The target was the polar-differentiation response regulator DivK from Rubripirellula, or possibly a single domain of it.

Target sequence: MNLLLIDDNSDKFTPQFDSPDFSTVPESAIATLIALDECEEQQLHTHGAHRLAEYPVDRPWVLCIDDDAEFLHGLKLKLQQRGYDVVRAHEGEEGYKFAFKFNPVMILLDLHMPHTTGEEVLAQLRQHPDTSRIPVVIMTGLNEHGLELRMHSLGAHQVFRKPVPLDALADAVDHYLNNA

The starting binder was a helical minibinder of 93 residues.

Starting sequence: NPLRRKLERKLRKTRAALEQFKKDAEEEEEPETVEFVEEMMDLVDVIEEINDGADDGEGIDDYLETLLDLLPVVIRRIKKGAREFIERIARRR

Here is the predicted structure of the unmutated complex.
């Protein structure tokens, strides 16, 4: 029985309200979109490999805050392989600014950094409504009693002790963003 | 520095696109779209301020690559807003 298809006849005769008329759109608005596509595509054409799967808007991005640039580079490569954009921050204050201004879907945060510690960054993130709900995973070389409980009480989702395999960090990102 | 020149070229193109987008949104009397464009301009300003304050020296290429990673996040947001604006205008009747 195809009674639902009878309503489809009205759909064929109603598209005038839902059908776009692009002749009313300023040519400059189309040109703006094309210019932005070209700017982004130059960045995407960095390899000779066939990259047929293209991603639409709002690919999830993760903020990684750590003063170890070599570690951040490897972490970025691993997370990119998992389908995330990655932004690296090398200092705590810089990391908080990126989180506040650019709204990552998740933060990986080192505790031991010069100037602003990761604990201070976590406290700042939890104080502001725009950042207070972002999942935070801690990475730390510190080894003190009660550190994990204290970080959880401050709002961290998980604590990893360094050295930590990059796959384990990537699995945690997948877990907190894709878990149903 | 070739990374800095690449970043600054992309920033100039992005800002030019935002200025035209703002002009179109103003002409179409879409104040919420104007507000969105101004928010995106603020994000580009943050990237420009970090670039301007970054002294040449050891590790500068890492910072510049990080900014080149961040700019696509902003560009994709702008593109989403631009597509939504275009579709709203196209459906205005």

The site on the target ran from a loop and a largely nonpolar helical stretch (F22, L33, L36), past acidic D37 and E40 and a strand surface (W61, V87, R88), to a helix bearing F98, K101 and F102. All structures and outcomes here were computed, and none was tested experimentally. Each trial made a substitution in the binder and compared it with the parent sequence, meaning the best design up to that point.

## Trial 1: I47W

I47, in the binder's second helix, rested against target F102 and was replaced with tryptophan. When the variant was assessed, the predicted verdict was inconsequential. W47 still touched F102, and binder Y63 reached target E94, but binder V46 and I50 lost their contacts with target F102 and F98. The larger ring seemed to redistribute packing without improving it.

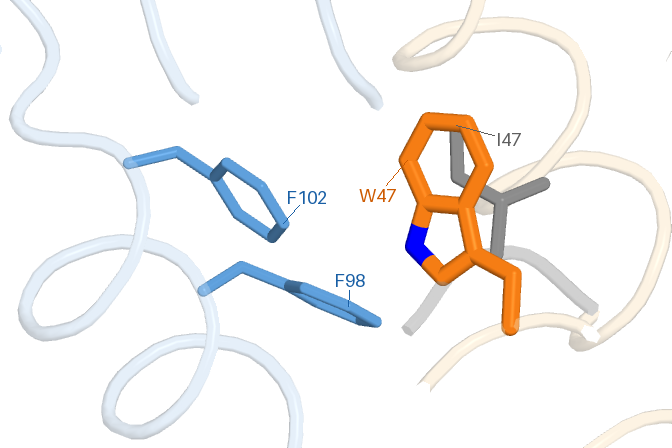
I47W beside target F98 and F102, with the old side chain in gray, the new one in orange and target residues in blue. Dashes in these pictures mark polar contacts in a single prediction; the text goes by what most predictions agree on, which may be fewer bonds.

## Trial 2: F21A

F21, in the first helix, only grazed target T32 before being trimmed to alanine. With F21A included, the binder was predicted to track the parent sequence closely. A21 settled against T32 in a shifted pose. Binder E28 gained hydrogen bonds to target E27 and S28, while binder K10, A17 and Q20 lost contacts, so the changes may have canceled.

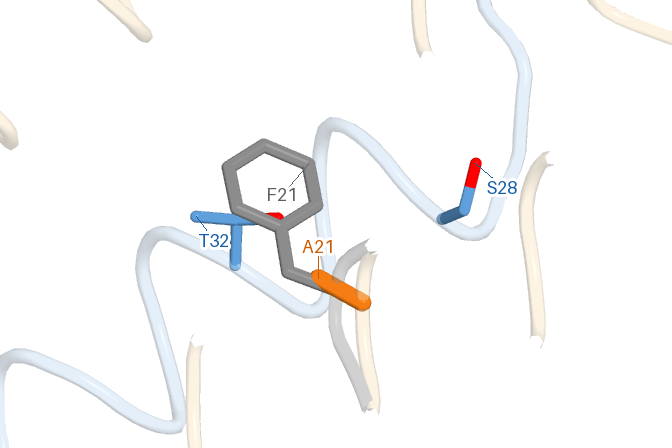
F21A near target S28 and T32, with the old binder laid onto the new pose.

## Trial 3: V73T

V73, in the third helix, lay against target W61 and was exchanged for threonine. The computed binding outcome, relative to the parent sequence, was a wash. T73 kept the contact, although binder R77 let go of target F102. Threonine has nearly the shape of valine, which probably let it fill the same space.

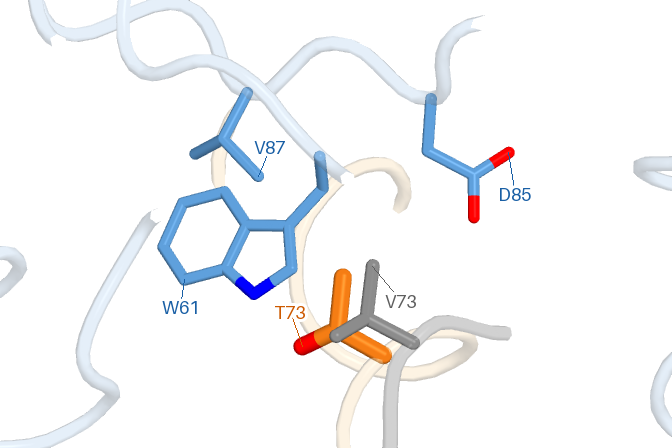
V73T with target W61, D85 and V87.

## Trial 4: D69L

D69, in the third helix, formed salt bridges with target K76 and R88 and was changed to leucine. The prediction judged this substitution detrimental. L69 merely brushed target V86 and V87. The likely cost was leaving these positive charges without their acidic partner, with little nonpolar contact in return.

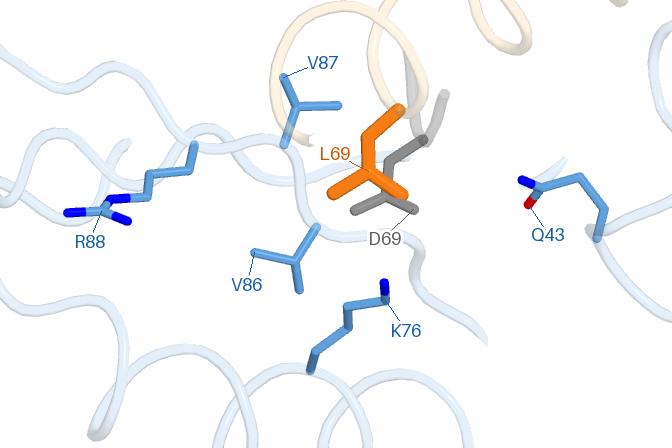
D69L with target K76, V86, V87 and R88.

## Trial 5: R76M

Binder R76, in the third helix, formed salt bridges with target E40 and D85 but also sat near the like charge of target R59. Carrying methionine there, the binder was expected to perform much like the parent sequence. M76 leaned on target V57 and R59. New packing and relief from repulsion may have offset the lost salt bridges.

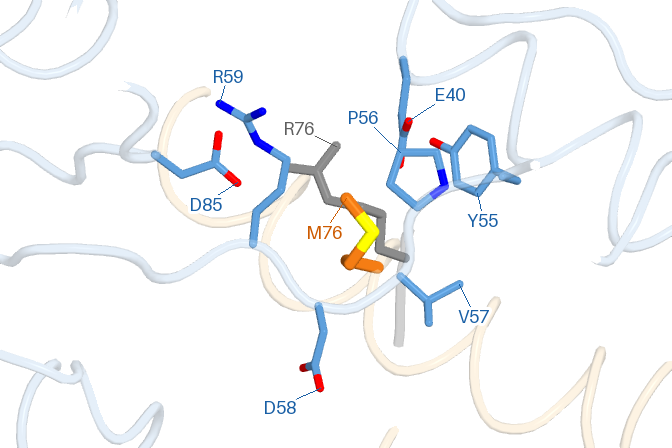
R76M with target E40, V57, R59 and D85.

## Trial 6: R76H

The same arginine, paired with target E40 and D85, was next replaced with histidine. In modelled binding, R76H came out even with the parent sequence. H76 hydrogen-bonded to both acids, without the close like charge at target R59. Together with methionine, this suggested that a positive charge here offered little net advantage.

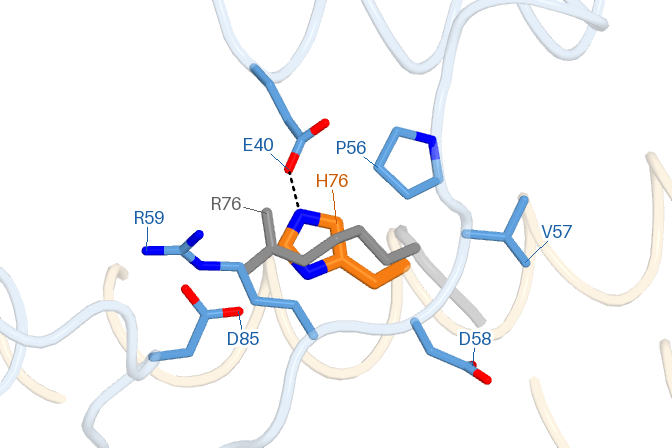
R76H with target E40, R59 and D85.

## Trial 7: I89V

I89, late in the third helix, touched target V25 and made a backbone hydrogen bond to target T24. Shortening it to valine was predicted to be inconsequential. V89 kept both interactions, while some contacts came and went elsewhere. The backbone bond needed no particular side chain, and valine was apparently large enough to reach V25.

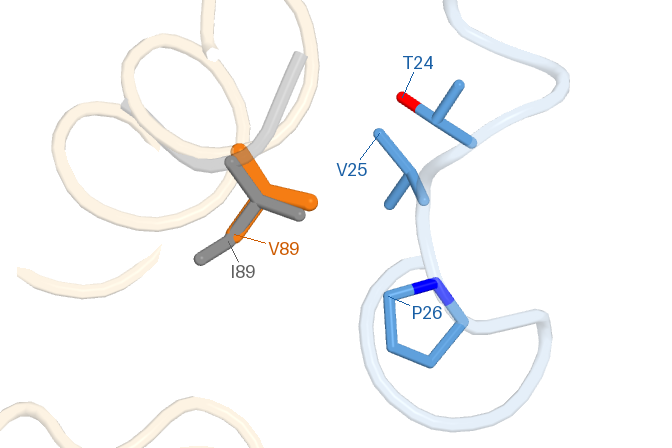
I89V with target T24, V25 and P26.

## Trial 8: K10L

K10, in the first helix, hydrogen-bonded to the backbone of target C39 and was changed to leucine. With K10L in place, predicted binding stayed close to that of the parent sequence. L10 nestled against C39, so a nonpolar contact seemed an adequate trade for the hydrogen bond.

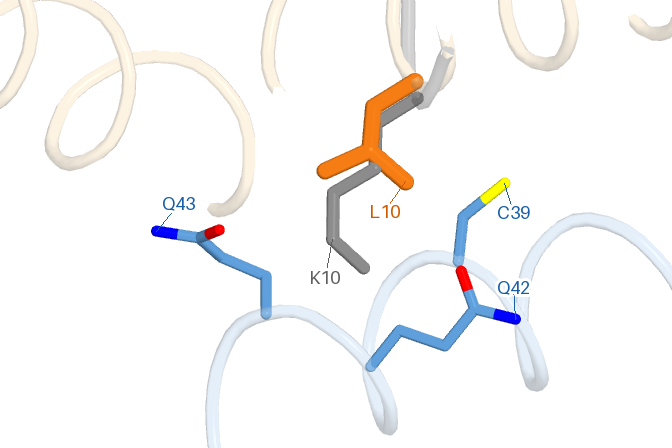
K10L with target C39, Q42 and Q43.

## Trial 9: Q20F

Q20, also in the first helix, sat against target S28 and was replaced with phenylalanine. Compared with the parent sequence, the computed outcome was a loss. F20 gave up S28 and only skimmed target T32. Farther away, binder R77 stopped leaning on target F102 and binder R91 lost its hydrogen bond to target D18, though other contacts appeared. A bulky ring probably found no pocket among these small polar residues.

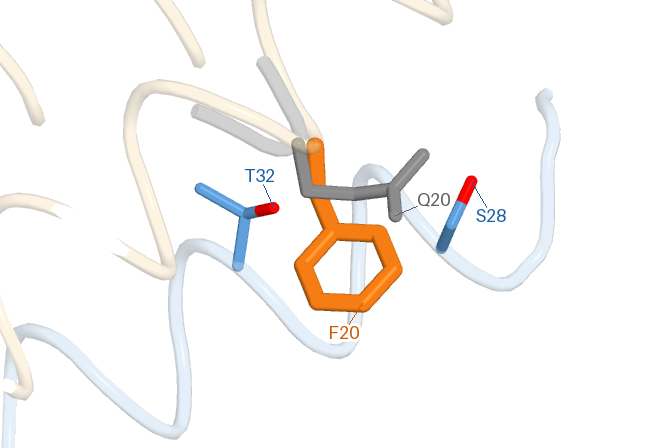
Q20F with target S28 and T32.

## Trial 10: V46Y

V46, in the second helix, touched target K101 and F102 and was enlarged to tyrosine. The predicted verdict was beneficial, and the variant became the parent sequence. Y46 retained both contacts and also reached target F98. Its ring likely covered more of the aromatic patch and the lysine's nonpolar stem, outweighing contacts lost by binder T66 and R91.

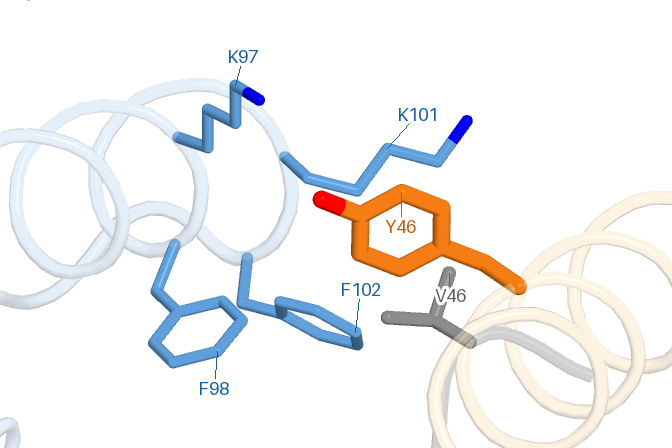
V46Y with target K97, F98, K101 and F102.

## Trial 11: L43Q

L43, a helical turn from binder Y46, also lay against target K101 and F102. With glutamine in its place, the binder was predicted to keep pace with the new parent sequence. Q43 of the binder held on to F102 but not K101, and binder R91 regained its bond to target D18. This part of the patch apparently tolerated a polar side chain.

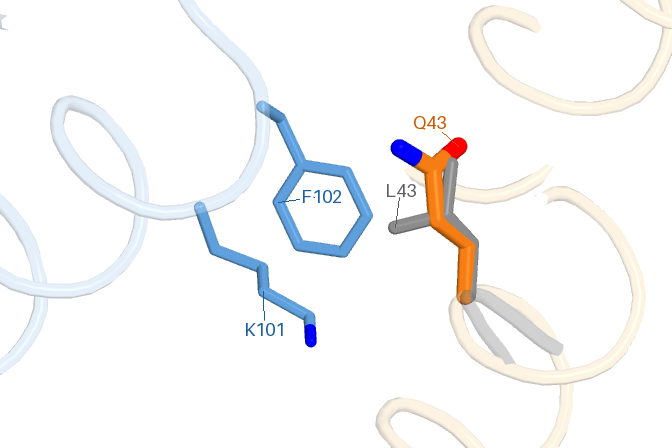
L43Q with target K101 and F102.

## Trial 12: R77I

R77, in the third helix, hydrogen-bonded to the backbone of target F102 and was exchanged for isoleucine. Against the parent sequence, the modelled result was a loss. I77 made no lasting contact with the target. Isoleucine is shorter and has no side-chain hydrogen-bond donor, so it probably could neither reach nor satisfy that backbone.

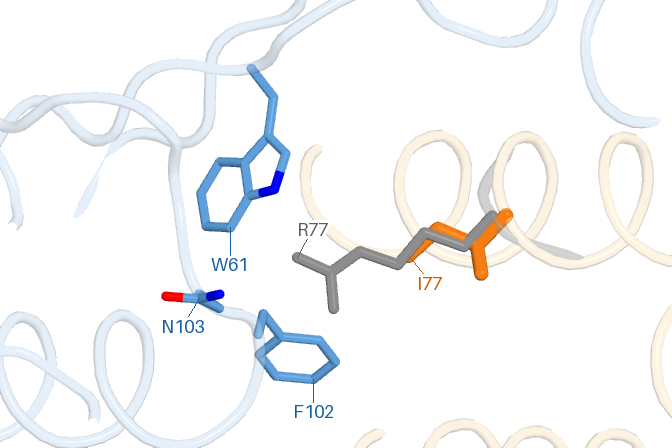
R77I with target W61, F102 and N103.

## Trial 13: D62Y

D62, in the third helix, touched target H90 and was changed to tyrosine. The substitution was computed to be inconsequential. Y62 kept H90 and added target A69. The contacts did not explain why this extra reach brought no gain.

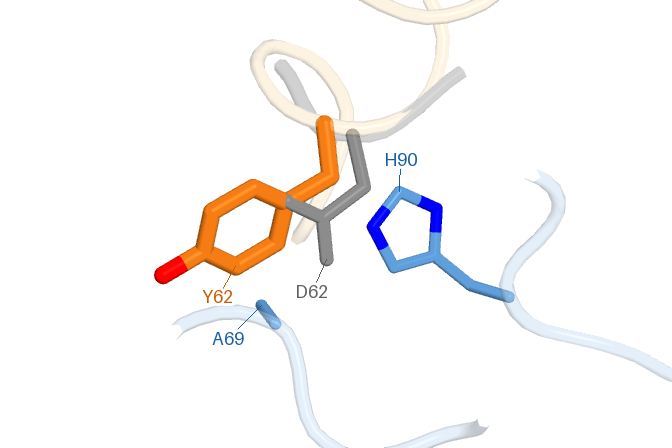
D62Y with target A69 and H90.

## Trial 14: P72L

P72, within the third helix, had no consistent target contact in the parent sequence and was replaced with leucine. With P72L included, the binder was predicted to outbind the parent sequence, and the substitution was carried forward alongside V46Y. L72 lay against target E40, while binder D69 lost a hydrogen bond to the backbone of target R88. Leucine may have filled a gap beside the glutamate's nonpolar stem, and removing a proline may also have steadied the helix. The trial could not separate these effects.

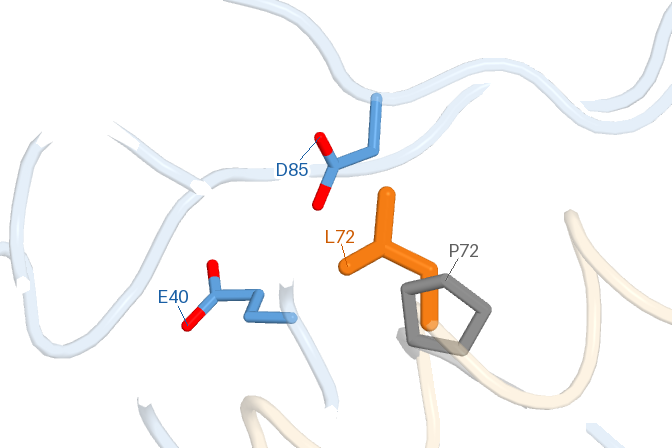
P72L with target E40 and D85.

## Trial 15: E28L

E28, in the first helix, had only glancing contact with target P26 and was changed to leucine. The predicted binding outcome, next to the parent sequence, was a wash. L28 rested on P26, but this contact at the rim was probably too small to matter.

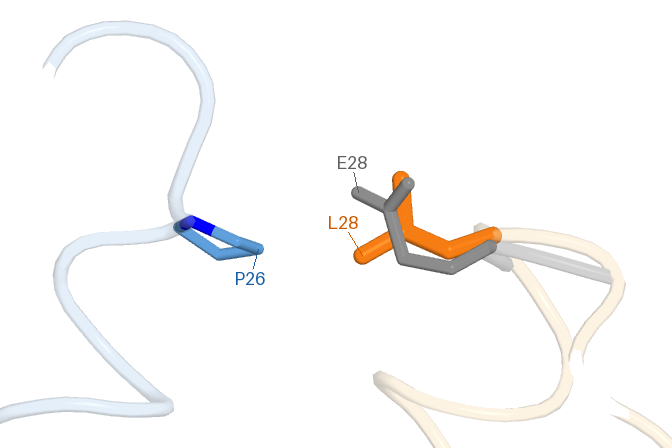
E28L with target P26.

## The resulting design

The best design carried V46Y and P72L. It was predicted to bind better than the starting design, with a confidently modelled interface.

Final sequence: NPLRRKLERKLRKTRAALEQFKKDAEEEEEPETVEFVEEMMDLVDYIEEINDGADDGEGIDDYLETLLDLLLVVIRRIKKGAREFIERIARRR

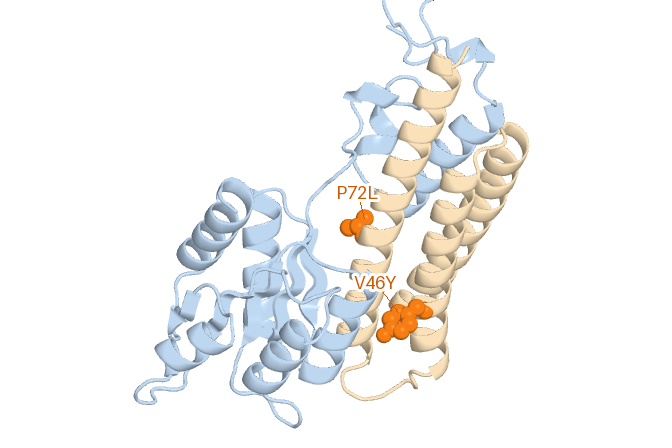
The final complex, with the target in pale blue, the binder in pale orange and the side chains of V46Y and P72L as orange spheres.

The predictions favored a binder whose third helix carried most of the interface. In the final model, binder L70 and V74 met target F102, while binder I75, I78 and I86 covered the nonpolar stretch around target L33 and L36. Binder K79 paired with target D37 and E40. These positions were never varied, so their importance was inferred from contacts alone.

Among the tested binder positions, the predictions favored an aromatic side chain at 46, against target K101 and F102, and leucine over proline at 72, beside target E40. They also favored keeping an acid at 69 for target K76 and R88, a long hydrogen-bond donor at 77 for the target F102 backbone, and glutamine over a bulky ring at 20, next to target S28. Positions 10, 21, 28, 43, 47, 62, 73, 76 and 89 accepted the alternatives tried without a predicted gain. The change to avoid was trading a well-matched polar residue for a hydrophobic one that found little to rest against.